Side-chain swaps in a minibinder against a bacterial bS18 acetyltransferase

The target was bacterial [ribosomal protein bS18]-alanine N-acetyltransferase.

Target sequence: MHESDIPEVLEIERMSFTTPWSEAVFYNEIYRPFSITRVAFAGEKLVGYICANQIIDEGHILNLAVHPDYRRRSIASTLVEGILKELKDCECRVLYLEVRISNHAARKLYEGFGFKVVGIRKCYYVSPIEDAVIMMLEM

Starting binder sequence: MSEEERRALNRVALRRLRRLHRYLNRLDPQEDVEQGGEIIDAVFAIVIEYGAEYFSEEVKDLARKIMREVQRFFPQL

In silico complex, binder last:
Amino acid sequence: MHESDIPEVLEIERMSFTTPWSEAVFYNEIYRPFSITRVAFAGEKLVGYICANQIIDEGHILNLAVHPDYRRRSIASTLVEGILKELKDCECRVLYLEVRISNHAARKLYEGFGFKVVGIRKCYYVSPIEDAVIMMLEM
Amino acid sequence: MSEEERRALNRVALRRLRRLHRYLNRLDPQEDVEQGGEIIDAVFAIVIEYGAEYFSEEVKDLARKIMREVQRFFPQL
Repeated sequence: MHESDIPEVLEIERMSFTTPWSEAVFYNEIYRPFSITRVAFAGEKLVGYICANQIIDEGHILNLAVHPDYRRRSIASTLVEGILKELKDCECRVLYLEVRISNHAARKLYEGFGFKVVGIRKCYYVSPIEDAVIMMLEM
Repeated sequence: MSEEERRALNRVALRRLRRLHRYLNRLDPQEDVEQGGEIIDAVFAIVIEYGAEYFSEEVKDLARKIMREVQRFFPQL
């Protein structure tokens, strides 16, 4: 992900989340050490992105979104596959993420990669208030 | 690096991480998101400055713990 991608990323972010990341958060993730930010294109159109980081041997998927009109084309799976490959190359041993408990599509996606539920964080999300499922993959 | 230098490095890193952990425990997940981001940046800065390859398991465990707690405490980060 480059700074020039941020306007298109923000457009998708605002369509995808009720509490979207700010421009400043995306800017910081691009330049934060041990951060991995990737975008997906359909032709020349930016249609998805993923942000992850790694501290020592533990990774976190921080954000994943796909443009609403381009869902169900395996874009999310391709972005996750790419992050897993990069984290493995960096000796990542375990990968964490959070999802809304009601987000069955995302949970099914991550289960397909071997992620398992390891906890619940009550009232983690707002707008609406909702519990998060914590998922983990051993790499 | 000498054994003495490594021990000194680990003492300093552990002290800084313990301070960050105490600070995190005082924050509010809705009001203090900026401070959560500062903790993330400070942990990465410690890893870059000292080099994780020189860390004891105690220092590594605390760095991992702080990052997990920040990520689980602040949905916006």

All structures and effects on binding were computed, and none was measured by experiment.

Round 1 made the swap Lys60Arg in the starting binder, which served as the first reference. Lys60, on helix 3, rested against the target's Ile56. The variant was predicted to bind less tightly and was dropped. Arginine kept the Ile56 contact, while the binder's Phe44 lost touch with the target's Gln54. The local contacts did not explain the decline.

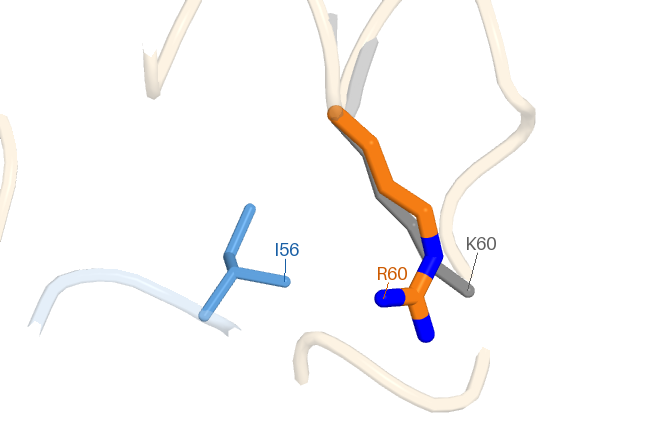
Lys60Arg beside target Ile56, with the old side chain gray, the new one orange and the target's residues blue. The close-ups each come from a single predicted structure, whose polar contacts are dashed; the text follows the consensus of the predictions, so the two can differ.

Round 2 tried Ile40Lys on helix 2, where isoleucine lay against the target's Arg32. Predicted binding improved, and this design became the reference. Lysine still lay along Arg32 and added a salt bridge to the target's Glu29, which probably outweighed the cost of bringing like charges together.

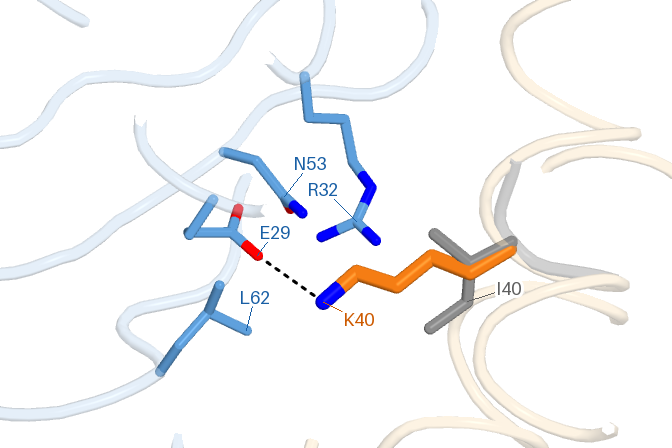
Ile40Lys with target Glu29, Arg32, Asn53 and Leu62.

Round 3 tested Arg64Lys on helix 3. The arginine formed a salt bridge with the target's Asp57, touched Glu58 and sat near the like charge of Arg93. The swap appeared to disfavor binding strongly in the model and was discarded. Lysine kept the bridge and touched the target's Ile56 and Glu58, but the binder's Val43 and Val47 lost their respective contacts with target Ile55 and Phe34. Positive charge alone was apparently not enough.

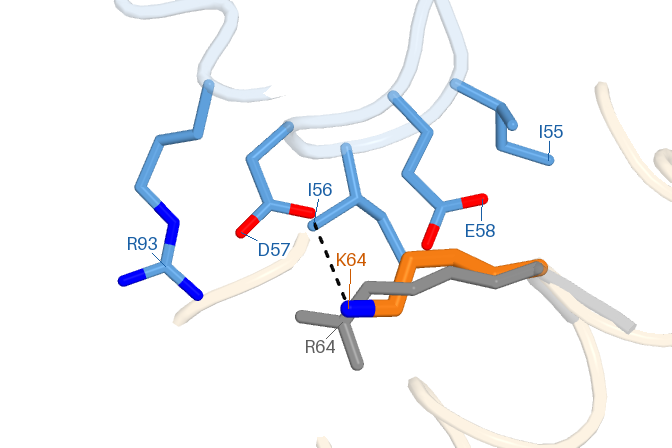
Arg64Lys with target Ile56, Asp57, Glu58 and Arg93.

Round 4 introduced Val43Phe on helix 2, where valine met the target's Ile55. Placed in the reference, the swap greatly impaired predicted binding and was not kept. The ring still met Ile55 and contacts appeared elsewhere, but the binder's Phe44 lost target Asn53 and Gln54, and its Arg68 lost target Tyr96. The added bulk may have shifted how the helices sat.

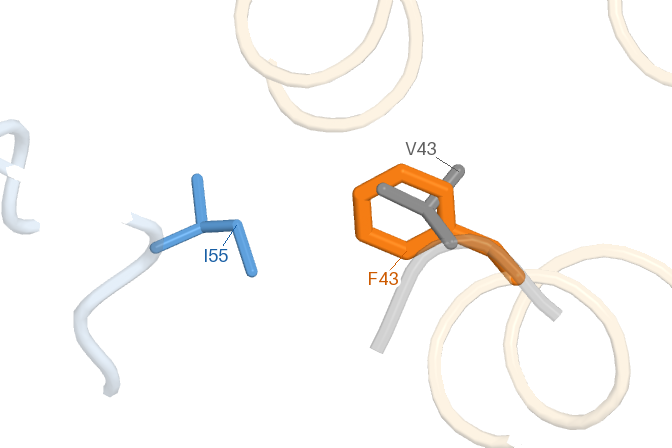
Val43Phe with target Ile55.

Round 5 made Arg68Thr on helix 3, replacing a residue that paired with the target's Glu58 and leaned on Tyr96. The computed result was a large loss, so Arg68 stayed. The variant could not be placed reliably on the target. A short, neutral threonine presumably could not replace the arginine's reach or its salt bridge.

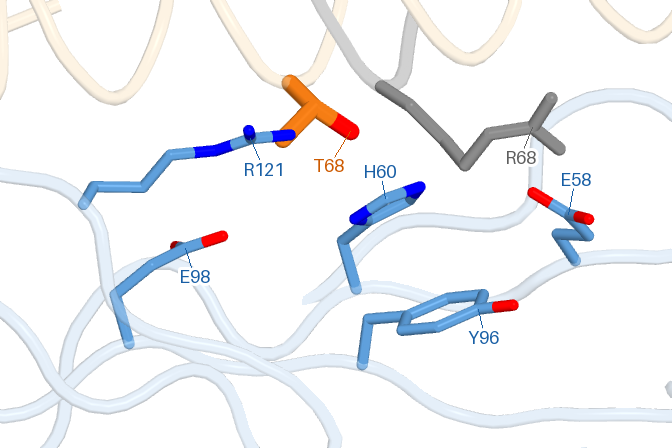
Arg68Thr with target Glu58, His60, Tyr96, Glu98 and Arg121.

Round 6 tried Arg64Tyr, at the arginine that engaged the target's Asp57 and Glu58. Given this swap, the binder was expected to bind far worse, and the reference stood. No dependable bound structure emerged, so any role for the lost charge or the rigid ring remained an inference.

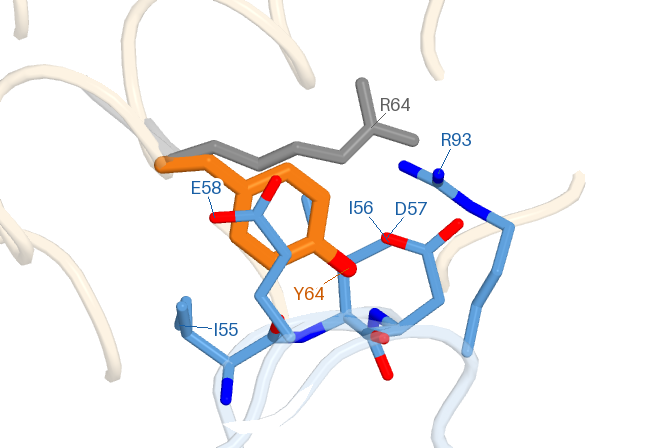
Arg64Tyr laid onto the reference pose, with target Ile56, Asp57, Glu58 and Arg93.

Round 7 tested Phe44Glu on helix 2, where the ring covered the target's Arg32, Phe34, Asn53, Gln54 and Ile55. The variant was predicted to bind less tightly than the reference and was set aside. Glutamate formed a salt bridge with the target's Arg32 and touched Pro33 and Phe34, but gave up the strand from Asn53 to Ile55. The bridge may not have repaid the cost of putting a charge against nonpolar residues.

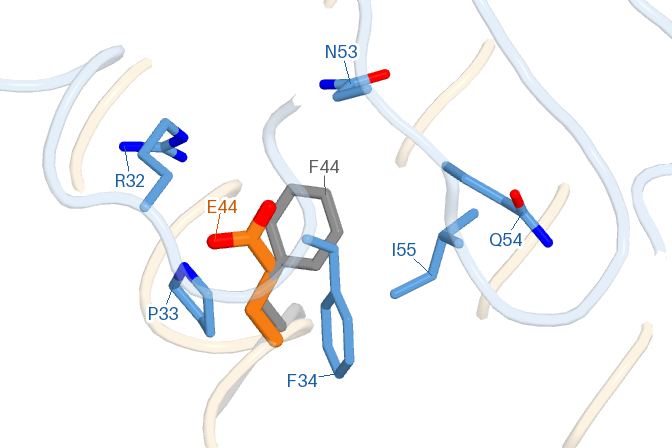
Phe44Glu with target Arg32 to Phe34 and Asn53 to Ile55.

Round 8 introduced Arg72Val on helix 3. The arginine touched the target's Ile134 and made a backbone hydrogen bond to Arg121. In the model, the swap appeared to disfavor binding heavily, and it was rejected. Valine merely rested on the target's Arg121, with neither earlier interaction retained. Its short, branched side chain, which also suits helices poorly, may have unsettled this end of the binder.

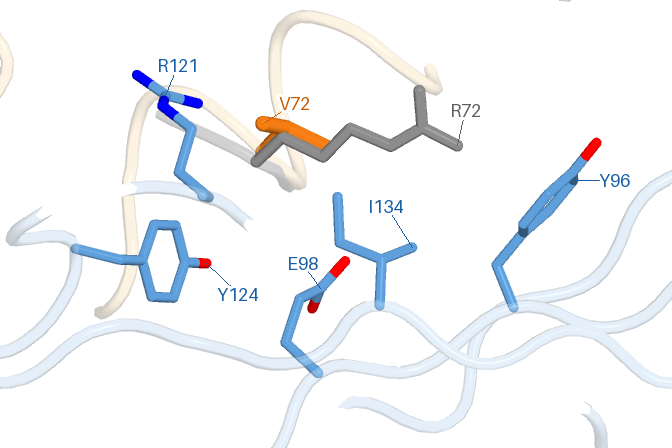
Arg72Val with target Arg121, Tyr124 and Ile134.

Round 9 made Phe73Leu on helix 3, where the ring only grazed the target's Arg121 and Tyr124. The change sharply impaired predicted binding, so Phe73 was retained. The variant had no trustworthy placement on the target. Such faint contacts could not explain the loss, though the ring may have supported the binder's own shape.

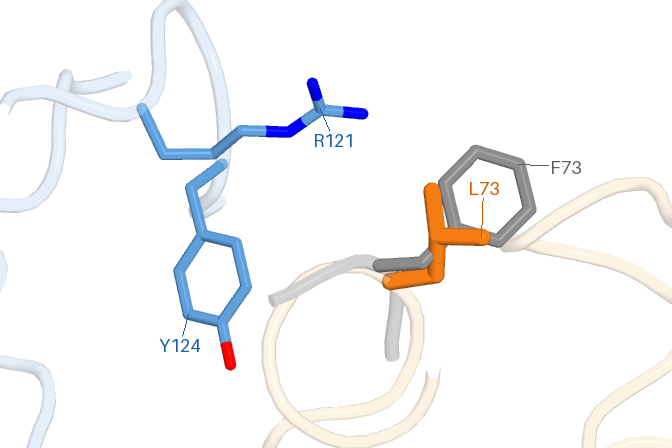
Phe73Leu laid onto the reference pose, with target Arg121 and Tyr124.

Round 10 tried Leu77Gln at the tip of the binder's C-terminal loop, where leucine just brushed the target's Trp21 and Leu62. The prediction was a gain, and the swap joined Ile40Lys in the reference. Gln77 lay against the target's Val99 and Tyr110, hydrogen-bonded to Tyr110, and made backbone hydrogen bonds with Arg100 and Tyr125. Elsewhere, the binder's Arg72 traded target Ile134 for Tyr124, and its Val47 lost target Phe34 and Ile55. A polar end residue seemingly helped the tail settle into a new position.

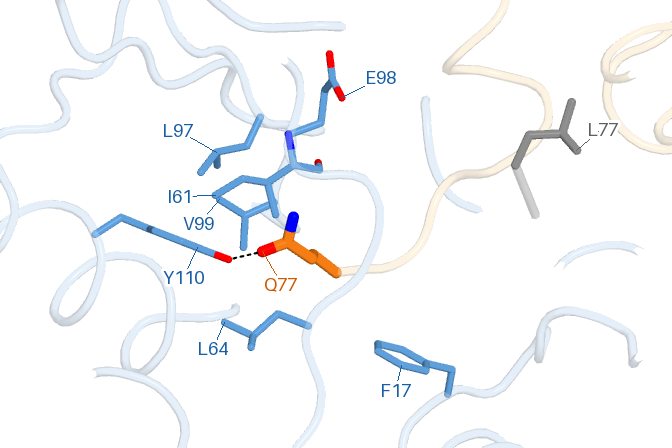
Leu77Gln, with the old binder laid onto the new pose, among target Phe17, Leu64, Val99 and Tyr110.

Round 11 tested Gln71Arg on helix 3, where glutamine made a backbone hydrogen bond to the target's Tyr124. The variant was modelled as binding less tightly and was dropped. Arginine kept that bond, touched the target's His60 and formed a salt bridge with Glu98. However, the binder's Arg72 lost its own backbone bond to Tyr124 and came near the target's positive Arg121, which may have cost more than the bridge supplied.

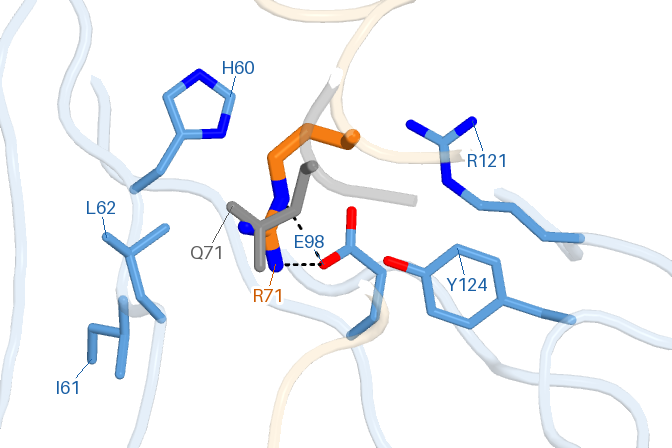
Gln71Arg with target His60, Glu98, Arg121 and Tyr124.

Round 12 introduced Pro75Ala in the tail, where proline sat against the target's Tyr124 and Tyr125. Predicted binding was roughly preserved, and the reference kept its proline. Alanine met the same tyrosines while the binder's Gln76 changed hydrogen-bond partners, suggesting that a small nonpolar side chain sufficed here.

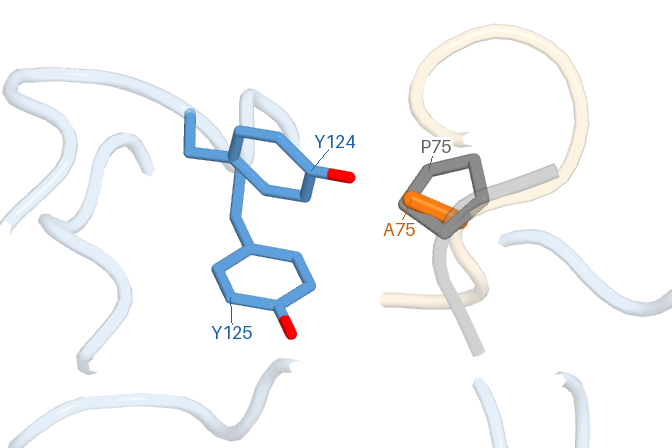
Pro75Ala with target Tyr124 and Tyr125.

Round 13 made Asp41Gln on helix 2, at an aspartate that formed a salt bridge with the target's Arg32. With this swap the binder was expected to bind far worse, so Asp41 stayed. Glutamine offered Arg32 only a hydrogen bond. The negative charge probably mattered, especially with the binder's positive Lys40 close to the same arginine.

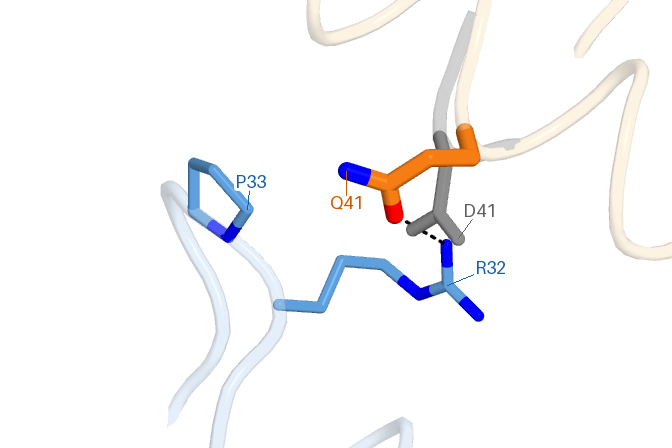
Asp41Gln with target Arg32 and Pro33.

Round 14 repeated Arg64Tyr in the reference that now carried Gln77, with Arg64 still bridging to the target's Asp57 and touching Glu58. The swap again appeared to disfavor binding strongly in the model and was discarded. This time tyrosine could be placed, lying on the target's Ile55, Ile56 and Glu58 and hydrogen-bonding to Asp57. Together with the lysine result, this suggested that the site needed both arginine's charge and its shape.

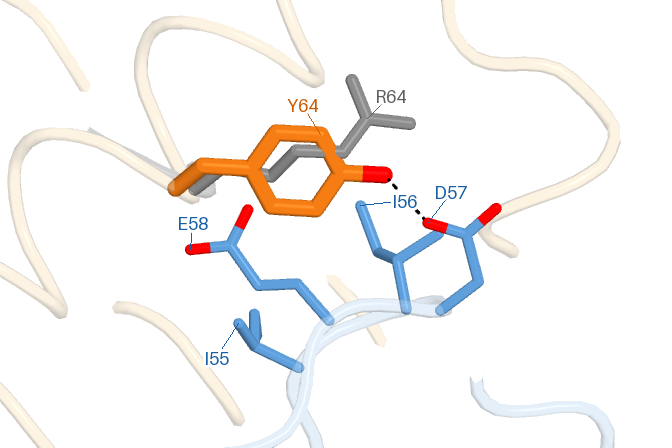
Arg64Tyr with target Ile55, Ile56, Asp57 and Glu58.

Round 15 tried Phe44Asn, replacing the ring that spanned the target's Arg32, Phe34 and Asn53 to Ile55. The change boosted predicted binding and was carried forward with Ile40Lys and Leu77Gln. Asparagine touched the target's Phe34 and hydrogen-bonded to the backbone of Pro33, while the binder's Val47 regained Phe34. Unlike glutamate, a neutral amide can donate a hydrogen bond to a backbone carbonyl, which may explain their opposite outcomes.

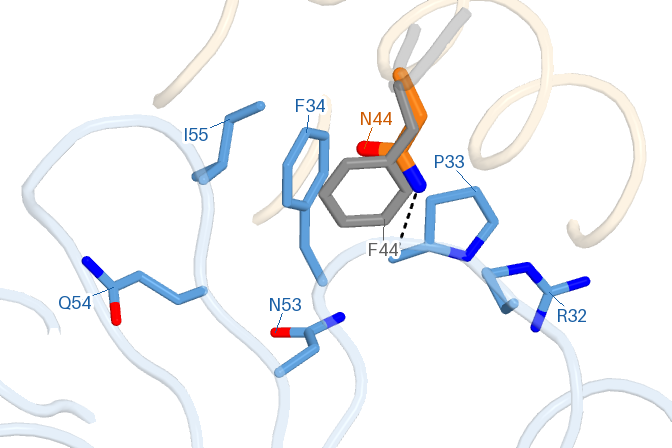
Phe44Asn with target Arg32 to Phe34 and Asn53 to Ile55.

Round 16 tested Val33Asp on helix 2, where valine scarcely reached the target's Val25. The prediction was essentially no change, and the reference stood. Aspartate was similarly peripheral, so this position probably contributed little to the interface.

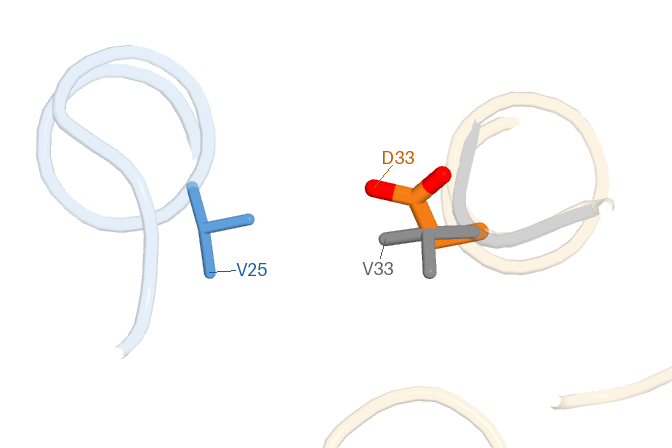
Val33Asp with target Val25.

Round 17 introduced Gln71Glu, at a glutamine that now touched the target's His60 as well as making its backbone bond to Tyr124. The resulting binder was expected to bind far worse and was not kept. Glutamate met the target's His60 and Leu62 and hydrogen-bonded to Asn53, but the Tyr124 bond was gone. That loss, or a negative charge near the target's Glu98, could account for the decline.

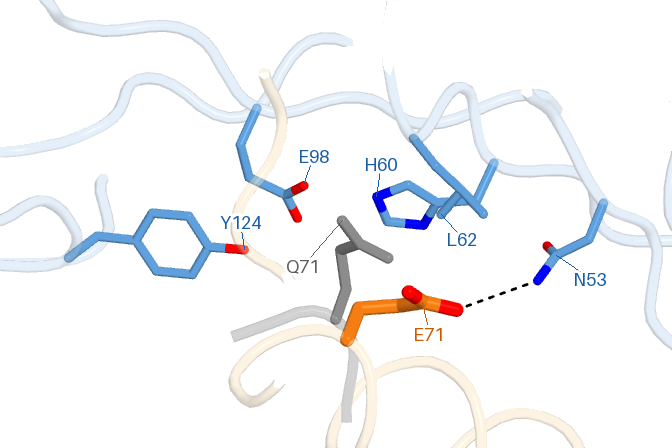
Gln71Glu with target Asn53, His60, Leu62, Glu98 and Tyr124.

Round 18 made Lys40Ala, at the lysine that paired with the target's Glu29 and lay along Arg32. The variant was predicted to bind less tightly, and Lys40 remained. Alanine lost the bridge and hardly reached Arg32, consistent with a need for both length and positive charge.

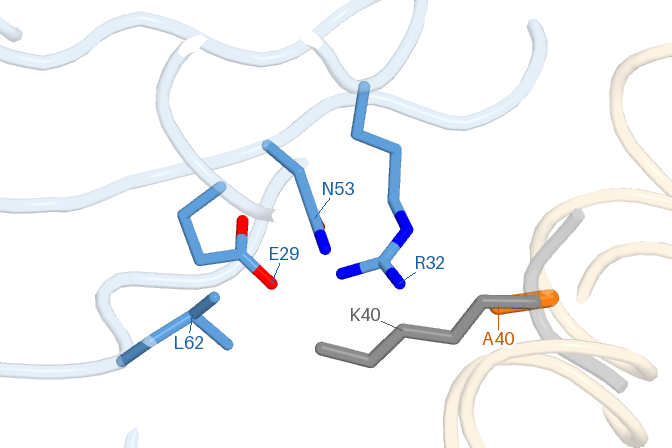
Lys40Ala with target Glu29, Arg32, Asn53 and Leu62.

The best design overall was Ile40Lys/Phe44Asn/Leu77Gln. It was predicted to bind far better than the starting binder, and its interface was modelled with confidence.

Final binder sequence: MSEEERRALNRVALRRLRRLHRYLNRLDPQEDVEQGGEIKDAVNAIVIEYGAEYFSEEVKDLARKIMREVQRFFPQQ

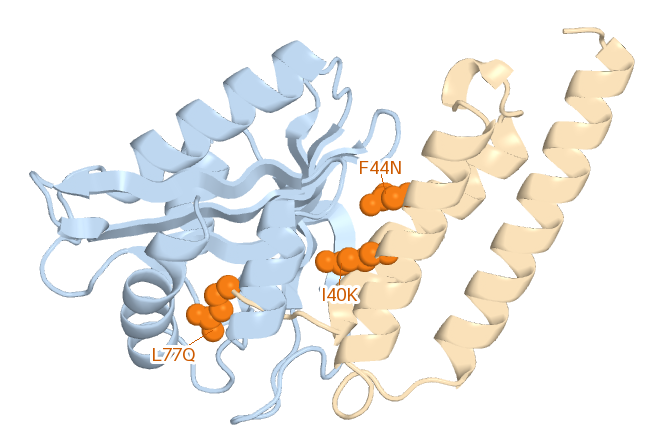
The final complex, with the target pale blue, the binder pale orange and the Ile40Lys/Phe44Asn/Leu77Gln side chains as orange spheres.

On the binder's helix 2, the predictions favored a long positive side chain at position 40 for the target's Glu29, an acid at 41 for its Arg32, and a small neutral amide at 44 for the backbone of its Pro33. The binder's Val47 and Ile48 added nonpolar contact with target Phe34. On helix 3, they favored arginines at 64 and 68 facing the target's Asp57 and Glu58, neutral glutamine at 71, and retention of Arg72 and Phe73.

In the binder's tail, proline or alanine at 75 suited the target's Tyr124 and Tyr125, while the binder's Phe74 and Gln76, never swapped, lay against target Trp21. Glutamine was favored over leucine at 77, although its contacts from round 10 were not evident in the final model, leaving its role uncertain. The predictions argued against a bulky ring at 43, an acid at 44, arginine at 60, either charge at 71, and giving up the salt bridges at 40, 41, 64 or 68.